Side-chain swaps in an antibody Fv against a deazaflavin-dependent oxidoreductase

The target is a deazaflavin-dependent oxidoreductase of the nitroreductase family, from Actinomycetes.

Target sequence: MESDATATDFNQPVIDEFRAHGGRVGGMFEGATLALLTTTGARTGRRRSSPVGWVSVDGRHVVVASAGGAPANPSWYTNLVADPRLTVENGTDTYAATAEILRGQDRADLWDRVIAVAPGYADYQNRTAREIPLIVIRRQ

Starting Fv: VH: EVQLVESGGGLVQPGGSLRLSCAASGLTLKYWDMSWVRQAPGKGLEWVSVFYKNGRTNNADSVKGRFTISRDNSKNTLYLQMNSLRAEDTAVYYCARHLGPGEMDVWGQGTTVTVSS VL: DIQMTQSPSSLSASVGDRVTITCRASQSVYNYLNWYQQKPGKAPKLLIYAASLLESGVPSRFSGSGSGTDFTLTISSLQPEDFAIYYCQENSYYTHGITFGPGTKVDIK

The site spans a helix bearing Phe10, the loop around Met28 and Glu30, a loop at Gly68, and the helical stretch from Pro119 to Arg127. Target residues carry no prefix, while H: and L: mark the binder's heavy and light chains, each numbered sequentially. All structures and binding changes are computed predictions rather than measurements. Each mutant is compared with the parent sequence, the best design up to that point.

1. The first mutant combines H:p.Lys53Thr, H:p.Gly100Phe and L:p.Glu55Gln. H:Lys53 rests on Gly31, H:Gly100 grazes Tyr124, and L:Glu55 forms a salt bridge with Arg127. If we introduce these swaps, we see much looser predicted binding. No reliable pose emerges, so contacts cannot assign the blame.

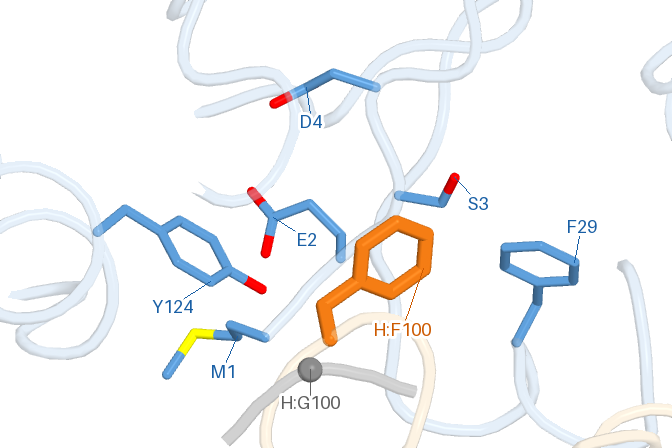
H:p.Gly100Phe overlaid on the parent pose near Phe29 and Tyr124, with the old side chain gray, the new orange and target residues blue. Throughout, dashed lines are the polar contacts of just the one model drawn; the description keeps to bonds found in a majority of the models.

2. H:p.Trp32Phe alters a CDR-H1 residue lying against Pro119 and Gly120. After this swap, the binder is predicted to bind much more tightly, and the mutant becomes the parent sequence. Phenylalanine keeps those contacts, while H:Tyr31 reaches Val117 and L:Tyr49 settles against Gly68. The smaller ring may let the Fv seat more closely.

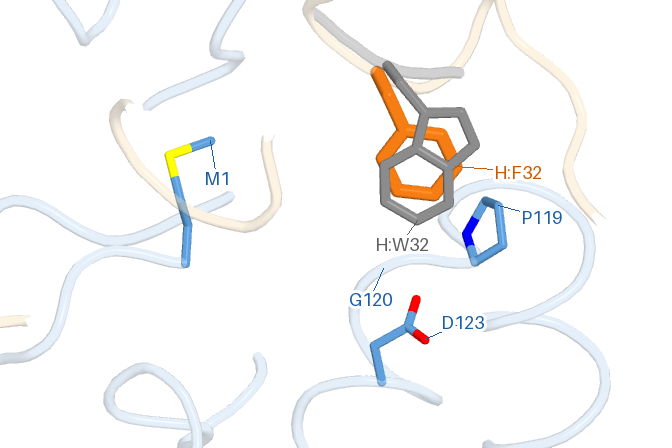
H:p.Trp32Phe beside Pro119, Gly120 and Asp123.

3. H:p.Gly100Arg and L:p.Asn91Leu replace a CDR-H3 glycine whose backbone hydrogen-bonds to Tyr124 and a CDR-L3 asparagine touching Met28. Per the model, the pair probably boosts affinity, and both are carried forward. H:Arg100 lies against Tyr124 and L:Leu91 against Met28. Either added bulk beside the ring or a nonpolar partner for methionine could account for the gain.

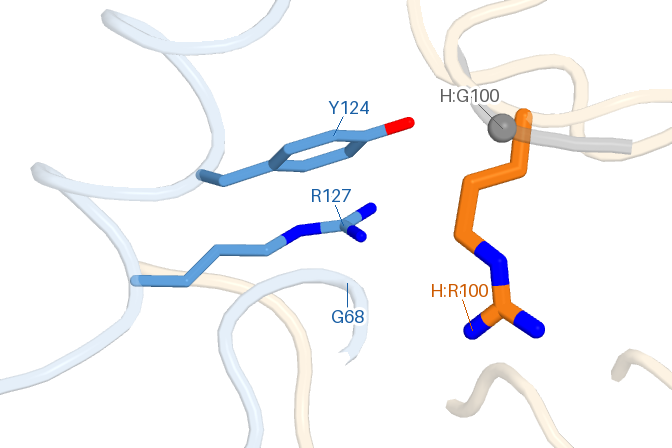
H:p.Gly100Arg with Gly68, Tyr124 and Arg127.

4. H:p.Leu99Met changes a CDR-H3 residue contacting Gly120, Asp123 and Tyr124. If we introduce it, we expect looser binding, so leucine stays. Methionine trades Gly120 for Arg127 and gains a backbone hydrogen bond to Tyr124, but L:Tyr49 loses its bond to Gly68 and H:Arg100 approaches the like-charged Arg127. Branched leucine may position the loop better.

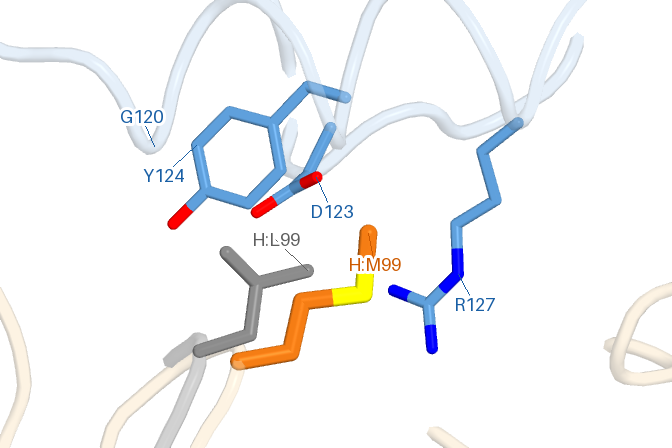
H:p.Leu99Met among Gly120, Asp123, Tyr124 and Arg127.

5. This mutant carries H:p.Tyr31Phe, H:p.Asn54Phe and L:p.Tyr93Arg. H:Tyr31 touches Val117 and Pro119, H:Asn54 hydrogen-bonds to Glu30, and L:Tyr93 covers Pro13, Val14, Val25 and Phe29. After these swaps, the binder is expected to bind far more loosely. H:Phe31 keeps its contacts, H:Phe54 retains only Gly31, and L:Arg93 finds no stable partner. Lost hydrogen bonding to Glu30 may contribute, though no swap is isolated.

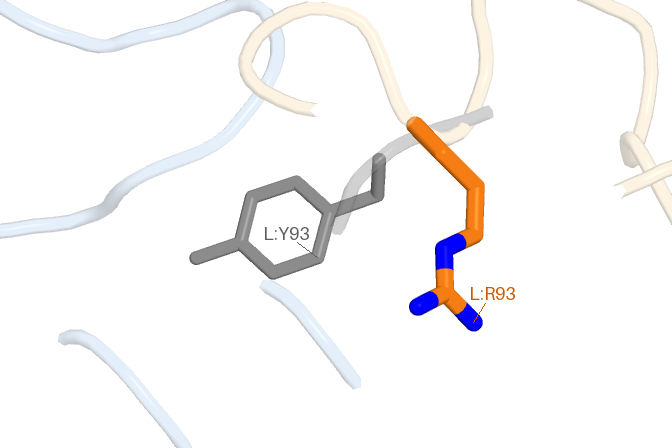
L:p.Tyr93Arg, with the parent overlaid on the new pose and no target residue near enough to draw.

6. L:p.Tyr32Glu replaces a CDR-L1 ring resting on Met28. Per the model, it probably does not alter affinity, and it is not retained. Glutamate touches Phe10 instead, while L:Ile98 reaches Met28, perhaps compensating for the ring.

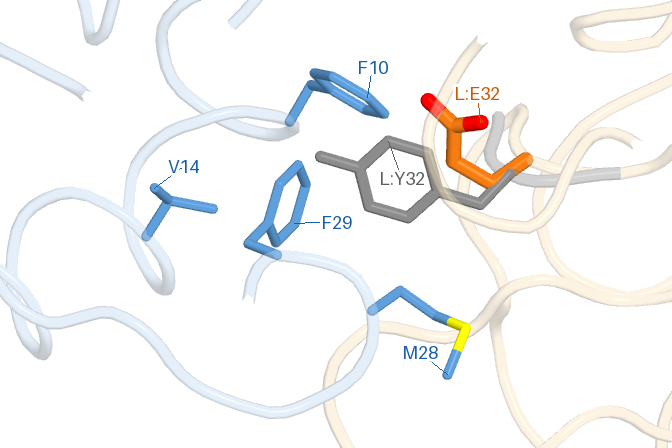
L:p.Tyr32Glu with Phe10, Val14, Met28 and Phe29.

7. L:p.Tyr32Glu returns alongside H:p.Tyr52Phe and L:p.Tyr49Asn. L:Tyr32 contacts Met28, H:Tyr52 contacts Glu30, and the framework residue L:Tyr49 bonds to the Gly68 backbone while leaning on Arg127. If we introduce all three, predicted binding is much looser. There is no dependable pose to inspect. Since L:p.Tyr32Glu alone is tolerated, the other swaps or the combination are presumably responsible.

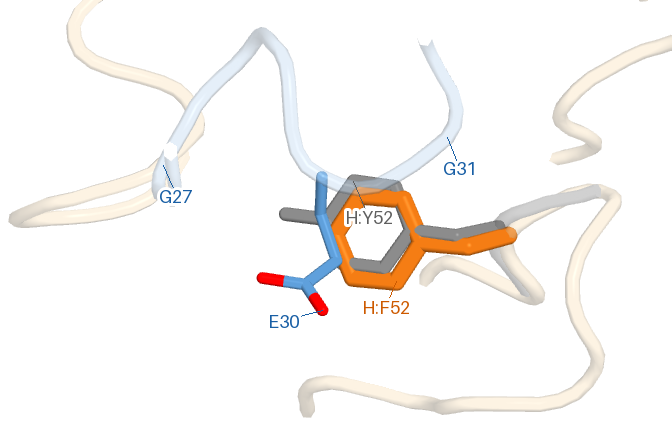
H:p.Tyr52Phe overlaid on the parent pose near Gly27, Glu30 and Gly31.

8. H:p.Asp33Gly, H:p.Asn54Thr and L:p.Leu53Asn alter residues that respectively brush Gly31, hydrogen-bond to Glu30 and touch Ala70. After these swaps, the binder is predicted to bind more loosely. H:Thr54 holds the Glu30 side chain but not its backbone, and the other new residues make no lasting contact. H:Glu103 also loses its salt bridge to Arg127. Any of these losses could matter.

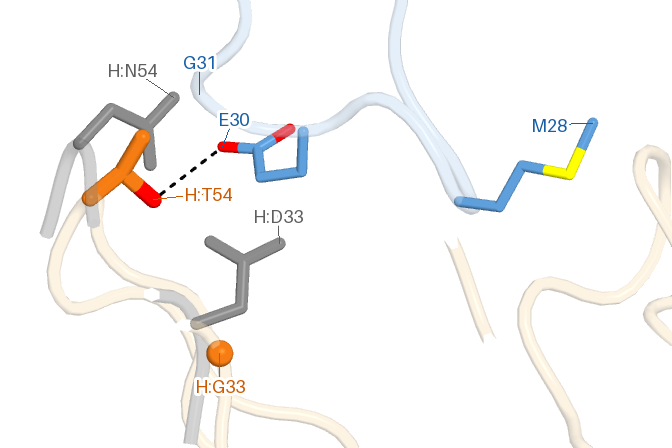
H:p.Asn54Thr and H:p.Asp33Gly near Met28, Glu30 and Gly31.

9. H:p.Arg100Gln and L:p.Tyr93Ser replace the arginine against Tyr124 and the tyrosine that spans Pro13, Val14, Val25 and Phe29 and bonds to Glu17. Per the model, affinity is probably unchanged, and the parent sequence stands. Glutamine still meets Tyr124, whereas serine only skims Gly27 and Met28. The tyrosine's broad footprint seems dispensable, unless glutamine offsets its loss.

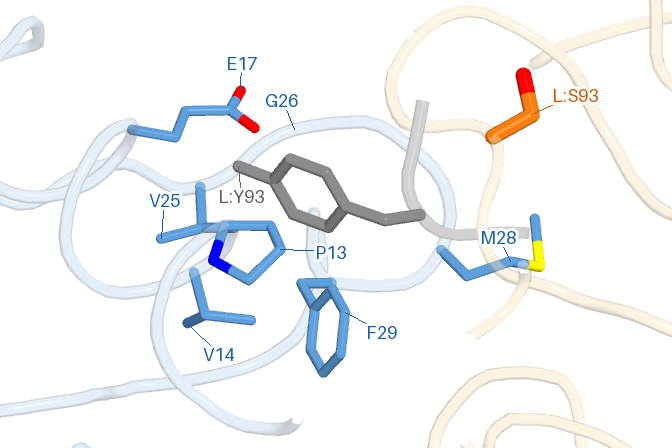
L:p.Tyr93Ser with Pro13, Val14, Glu17, Val25 and Phe29.

10. H:p.Tyr31Leu and L:p.Asn31Ile change a ring lying on Val117 and Pro119 and an amide at the edge of Phe10. If we introduce both, we expect much looser binding. H:Leu31 retains only Pro119, and L:Ile31 has no consistent partner. H:Asn54 loses its bond to the Glu30 backbone, and like charges approach Asp123 and Arg127, suggesting a wider shift in the interface.

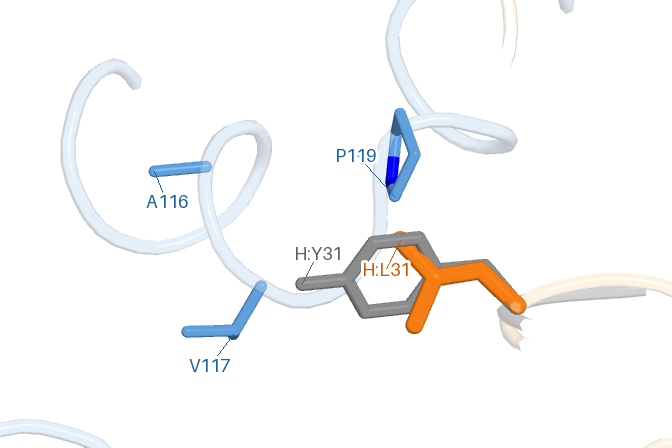
H:p.Tyr31Leu beside Ala116, Val117 and Pro119.

11. This mutant combines H:p.Arg100Phe, H:p.Pro101Leu and L:p.Tyr30Leu. H:Arg100 touches Tyr124, H:Pro101 touches Met28, and L:Tyr30 touches Asp9 and Phe10. After these swaps, the binder is predicted to bind more tightly, and all three enter the parent sequence. H:Phe100 nestles among Phe29, Ala32, Leu34 and Tyr124. Its backbone, the H:Leu101 backbone and H:Glu103 hydrogen-bond to Tyr124, while L:Leu30 keeps Phe10. Filling this hydrophobic pocket plausibly helps, but the first mutant also carries H:Phe100, so any benefit appears to depend on the accompanying residues.

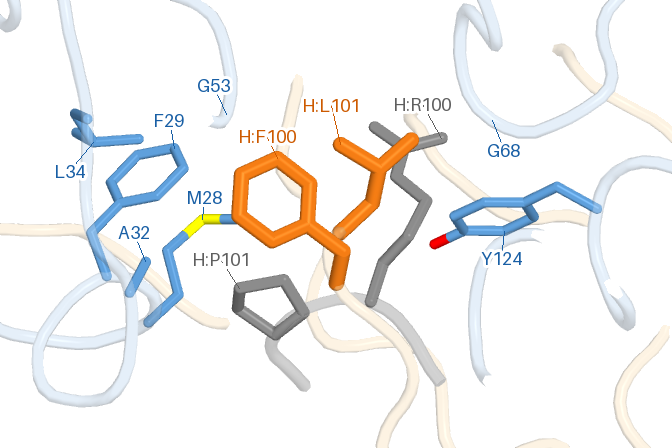
H:p.Arg100Phe and H:p.Pro101Leu with Met28, Phe29, Ala32, Leu34 and Tyr124.

12. H:p.Leu101Val and L:p.Tyr49Lys replace the leucine whose backbone bonds to Tyr124 and the tyrosine bonded to Gly68 and Arg127. Per the model, the pair probably lowers affinity sharply. The bonds to Tyr124 and Gly68 survive, but L:Lys49 and H:Arg97 sit near Arg127, whose salt bridge passes from H:Glu103 to H:Asp105. Charge repulsion or a loop constrained by β-branched valine could be responsible.

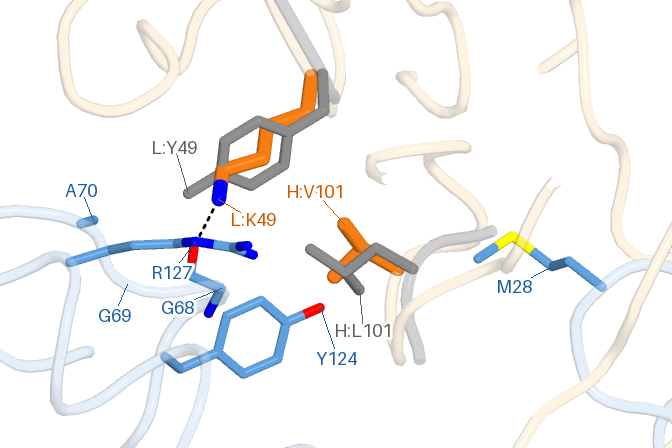
L:p.Tyr49Lys and H:p.Leu101Val with Met28, Gly68, Tyr124 and Arg127.

13. L:p.Tyr49Arg alone replaces that same partner of Gly68 and Arg127. If we introduce it, predicted binding holds steady, and tyrosine stays. Arginine keeps the Gly68 bond and lies near Arg127, which again switches to H:Asp105. Positive charge here is therefore unlikely to explain the preceding loss by itself, leaving the valine or something particular to lysine under suspicion.

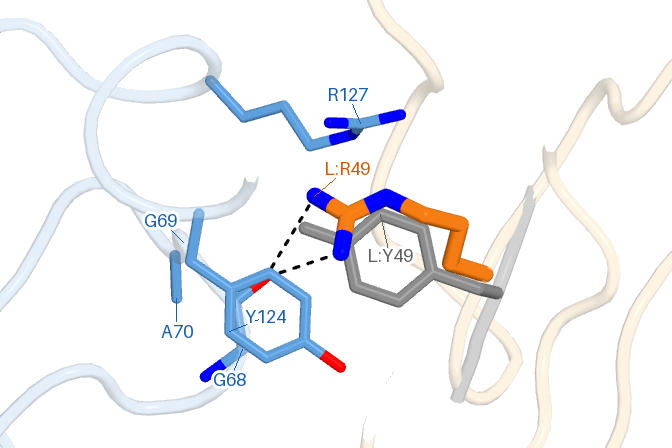
L:p.Tyr49Arg near Gly68, Ala70 and Arg127.

14. H:p.Tyr31Lys and H:p.Asp105Arg change the ring on Val117 and Pro119 and an aspartate close to the like-charged Asp123. After these swaps, the binder is expected to bind more loosely. H:Lys31 loses Val117, and H:Arg105 forms a salt bridge with Asp123 but also nears Arg127. Because these opposite target charges are neighbours, the reversal may merely exchange one repulsion for another.

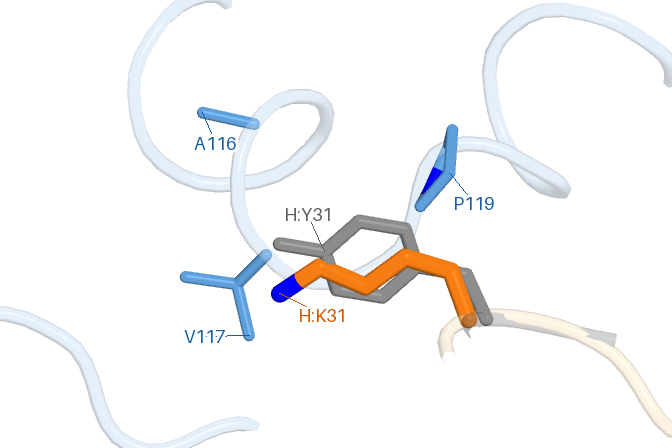
H:p.Tyr31Lys beside Ala116, Val117 and Pro119.

15. This mutant carries H:p.Lys53Thr, H:p.Arg56Lys and L:p.Tyr93His. H:Lys53 touches Gly31, H:Arg56 pairs with Glu30, and L:Tyr93 covers the patch around Val14. Per the model, the swaps probably leave affinity unaltered, and none is kept. Threonine bonds to the Gly31 backbone, lysine preserves the salt bridge, and histidine makes no persistent contact. The preserved hold on Glu30 and Gly31 may explain this tolerance.

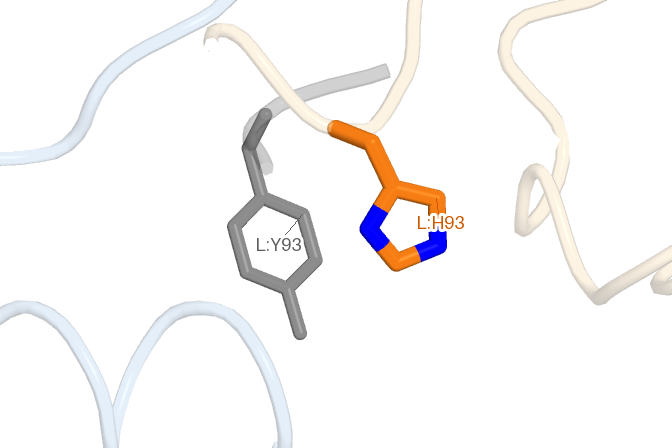
L:p.Tyr93His, with the parent superimposed on the new pose and no target residue within drawing range.

16. H:p.Tyr31Leu and L:p.Leu91Val replace the ring against Val117 and Pro119 and the leucine against Met28. If we introduce both, we expect steady binding, and the parent sequence is retained. H:Leu31 again keeps only Pro119, while valine maintains a nonpolar contact with Met28. The large loss in mutant 10 may thus reflect L:p.Asn31Ile or the different background.

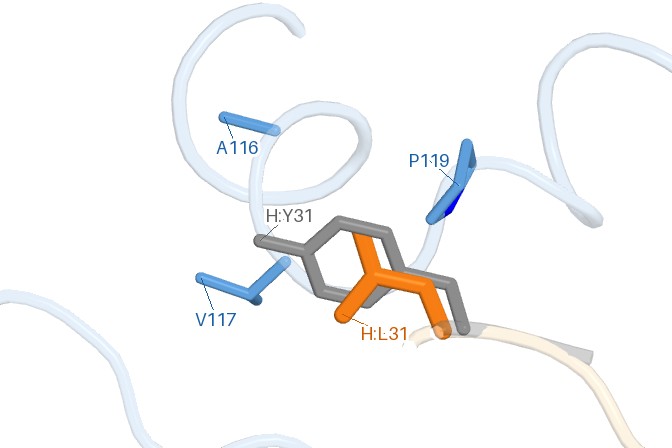
H:p.Tyr31Leu with Ala116, Val117 and Pro119.

The best design is mutant 11, predicted to bind much more tightly than the starting Fv. It differs from the start by H:p.Trp32Phe, H:p.Gly100Phe, H:p.Pro101Leu, L:p.Tyr30Leu and L:p.Asn91Leu.

Final Fv: VH: EVQLVESGGGLVQPGGSLRLSCAASGLTLKYFDMSWVRQAPGKGLEWVSVFYKNGRTNNADSVKGRFTISRDNSKNTLYLQMNSLRAEDTAVYYCARHLFLGEMDVWGQGTTVTVSS VL: DIQMTQSPSSLSASVGDRVTITCRASQSVLNYLNWYQQKPGKAPKLLIYAASLLESGVPSRFSGSGSGTDFTLTISSLQPEDFAIYYCQELSYYTHGITFGPGTKVDIK

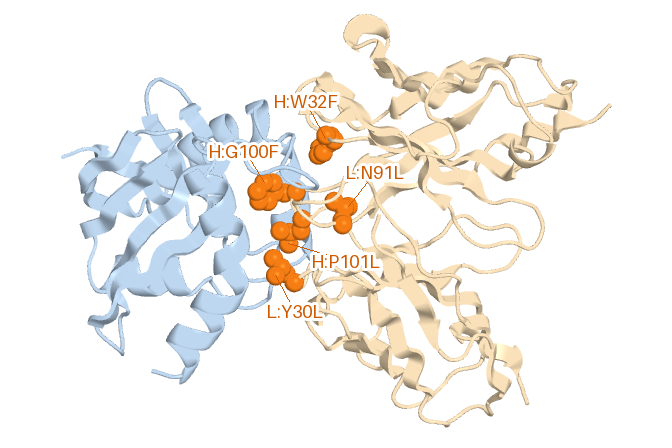
The final complex, with the target pale blue, the binder pale orange and side chains that differ from the start as orange spheres.

The predictions favor phenylalanine over tryptophan at H:32, against Pro119 and Gly120, the only gain traced to a single swap. Around Tyr124 they favor leucine at H:99 and, as part of a combined change, phenylalanine at H:100 with leucine at H:101. A nonpolar side chain at L:91 suits Met28. Polar partners complete the modelled interface: H:Asn54 and a basic residue at H:56 for Glu30, H:Arg97 for Asp123, and H:Glu103 and L:Glu55 for Arg127. L:Tyr93 appears more replaceable than its footprint suggests.

The predictions disfavor methionine at H:99. More tentatively, since the evidence comes from combined swaps, they argue against replacing H:Asn54, and against valine at H:101, isoleucine at L:31, asparagine or lysine at L:49, and lysine at H:31 together with arginine at H:105.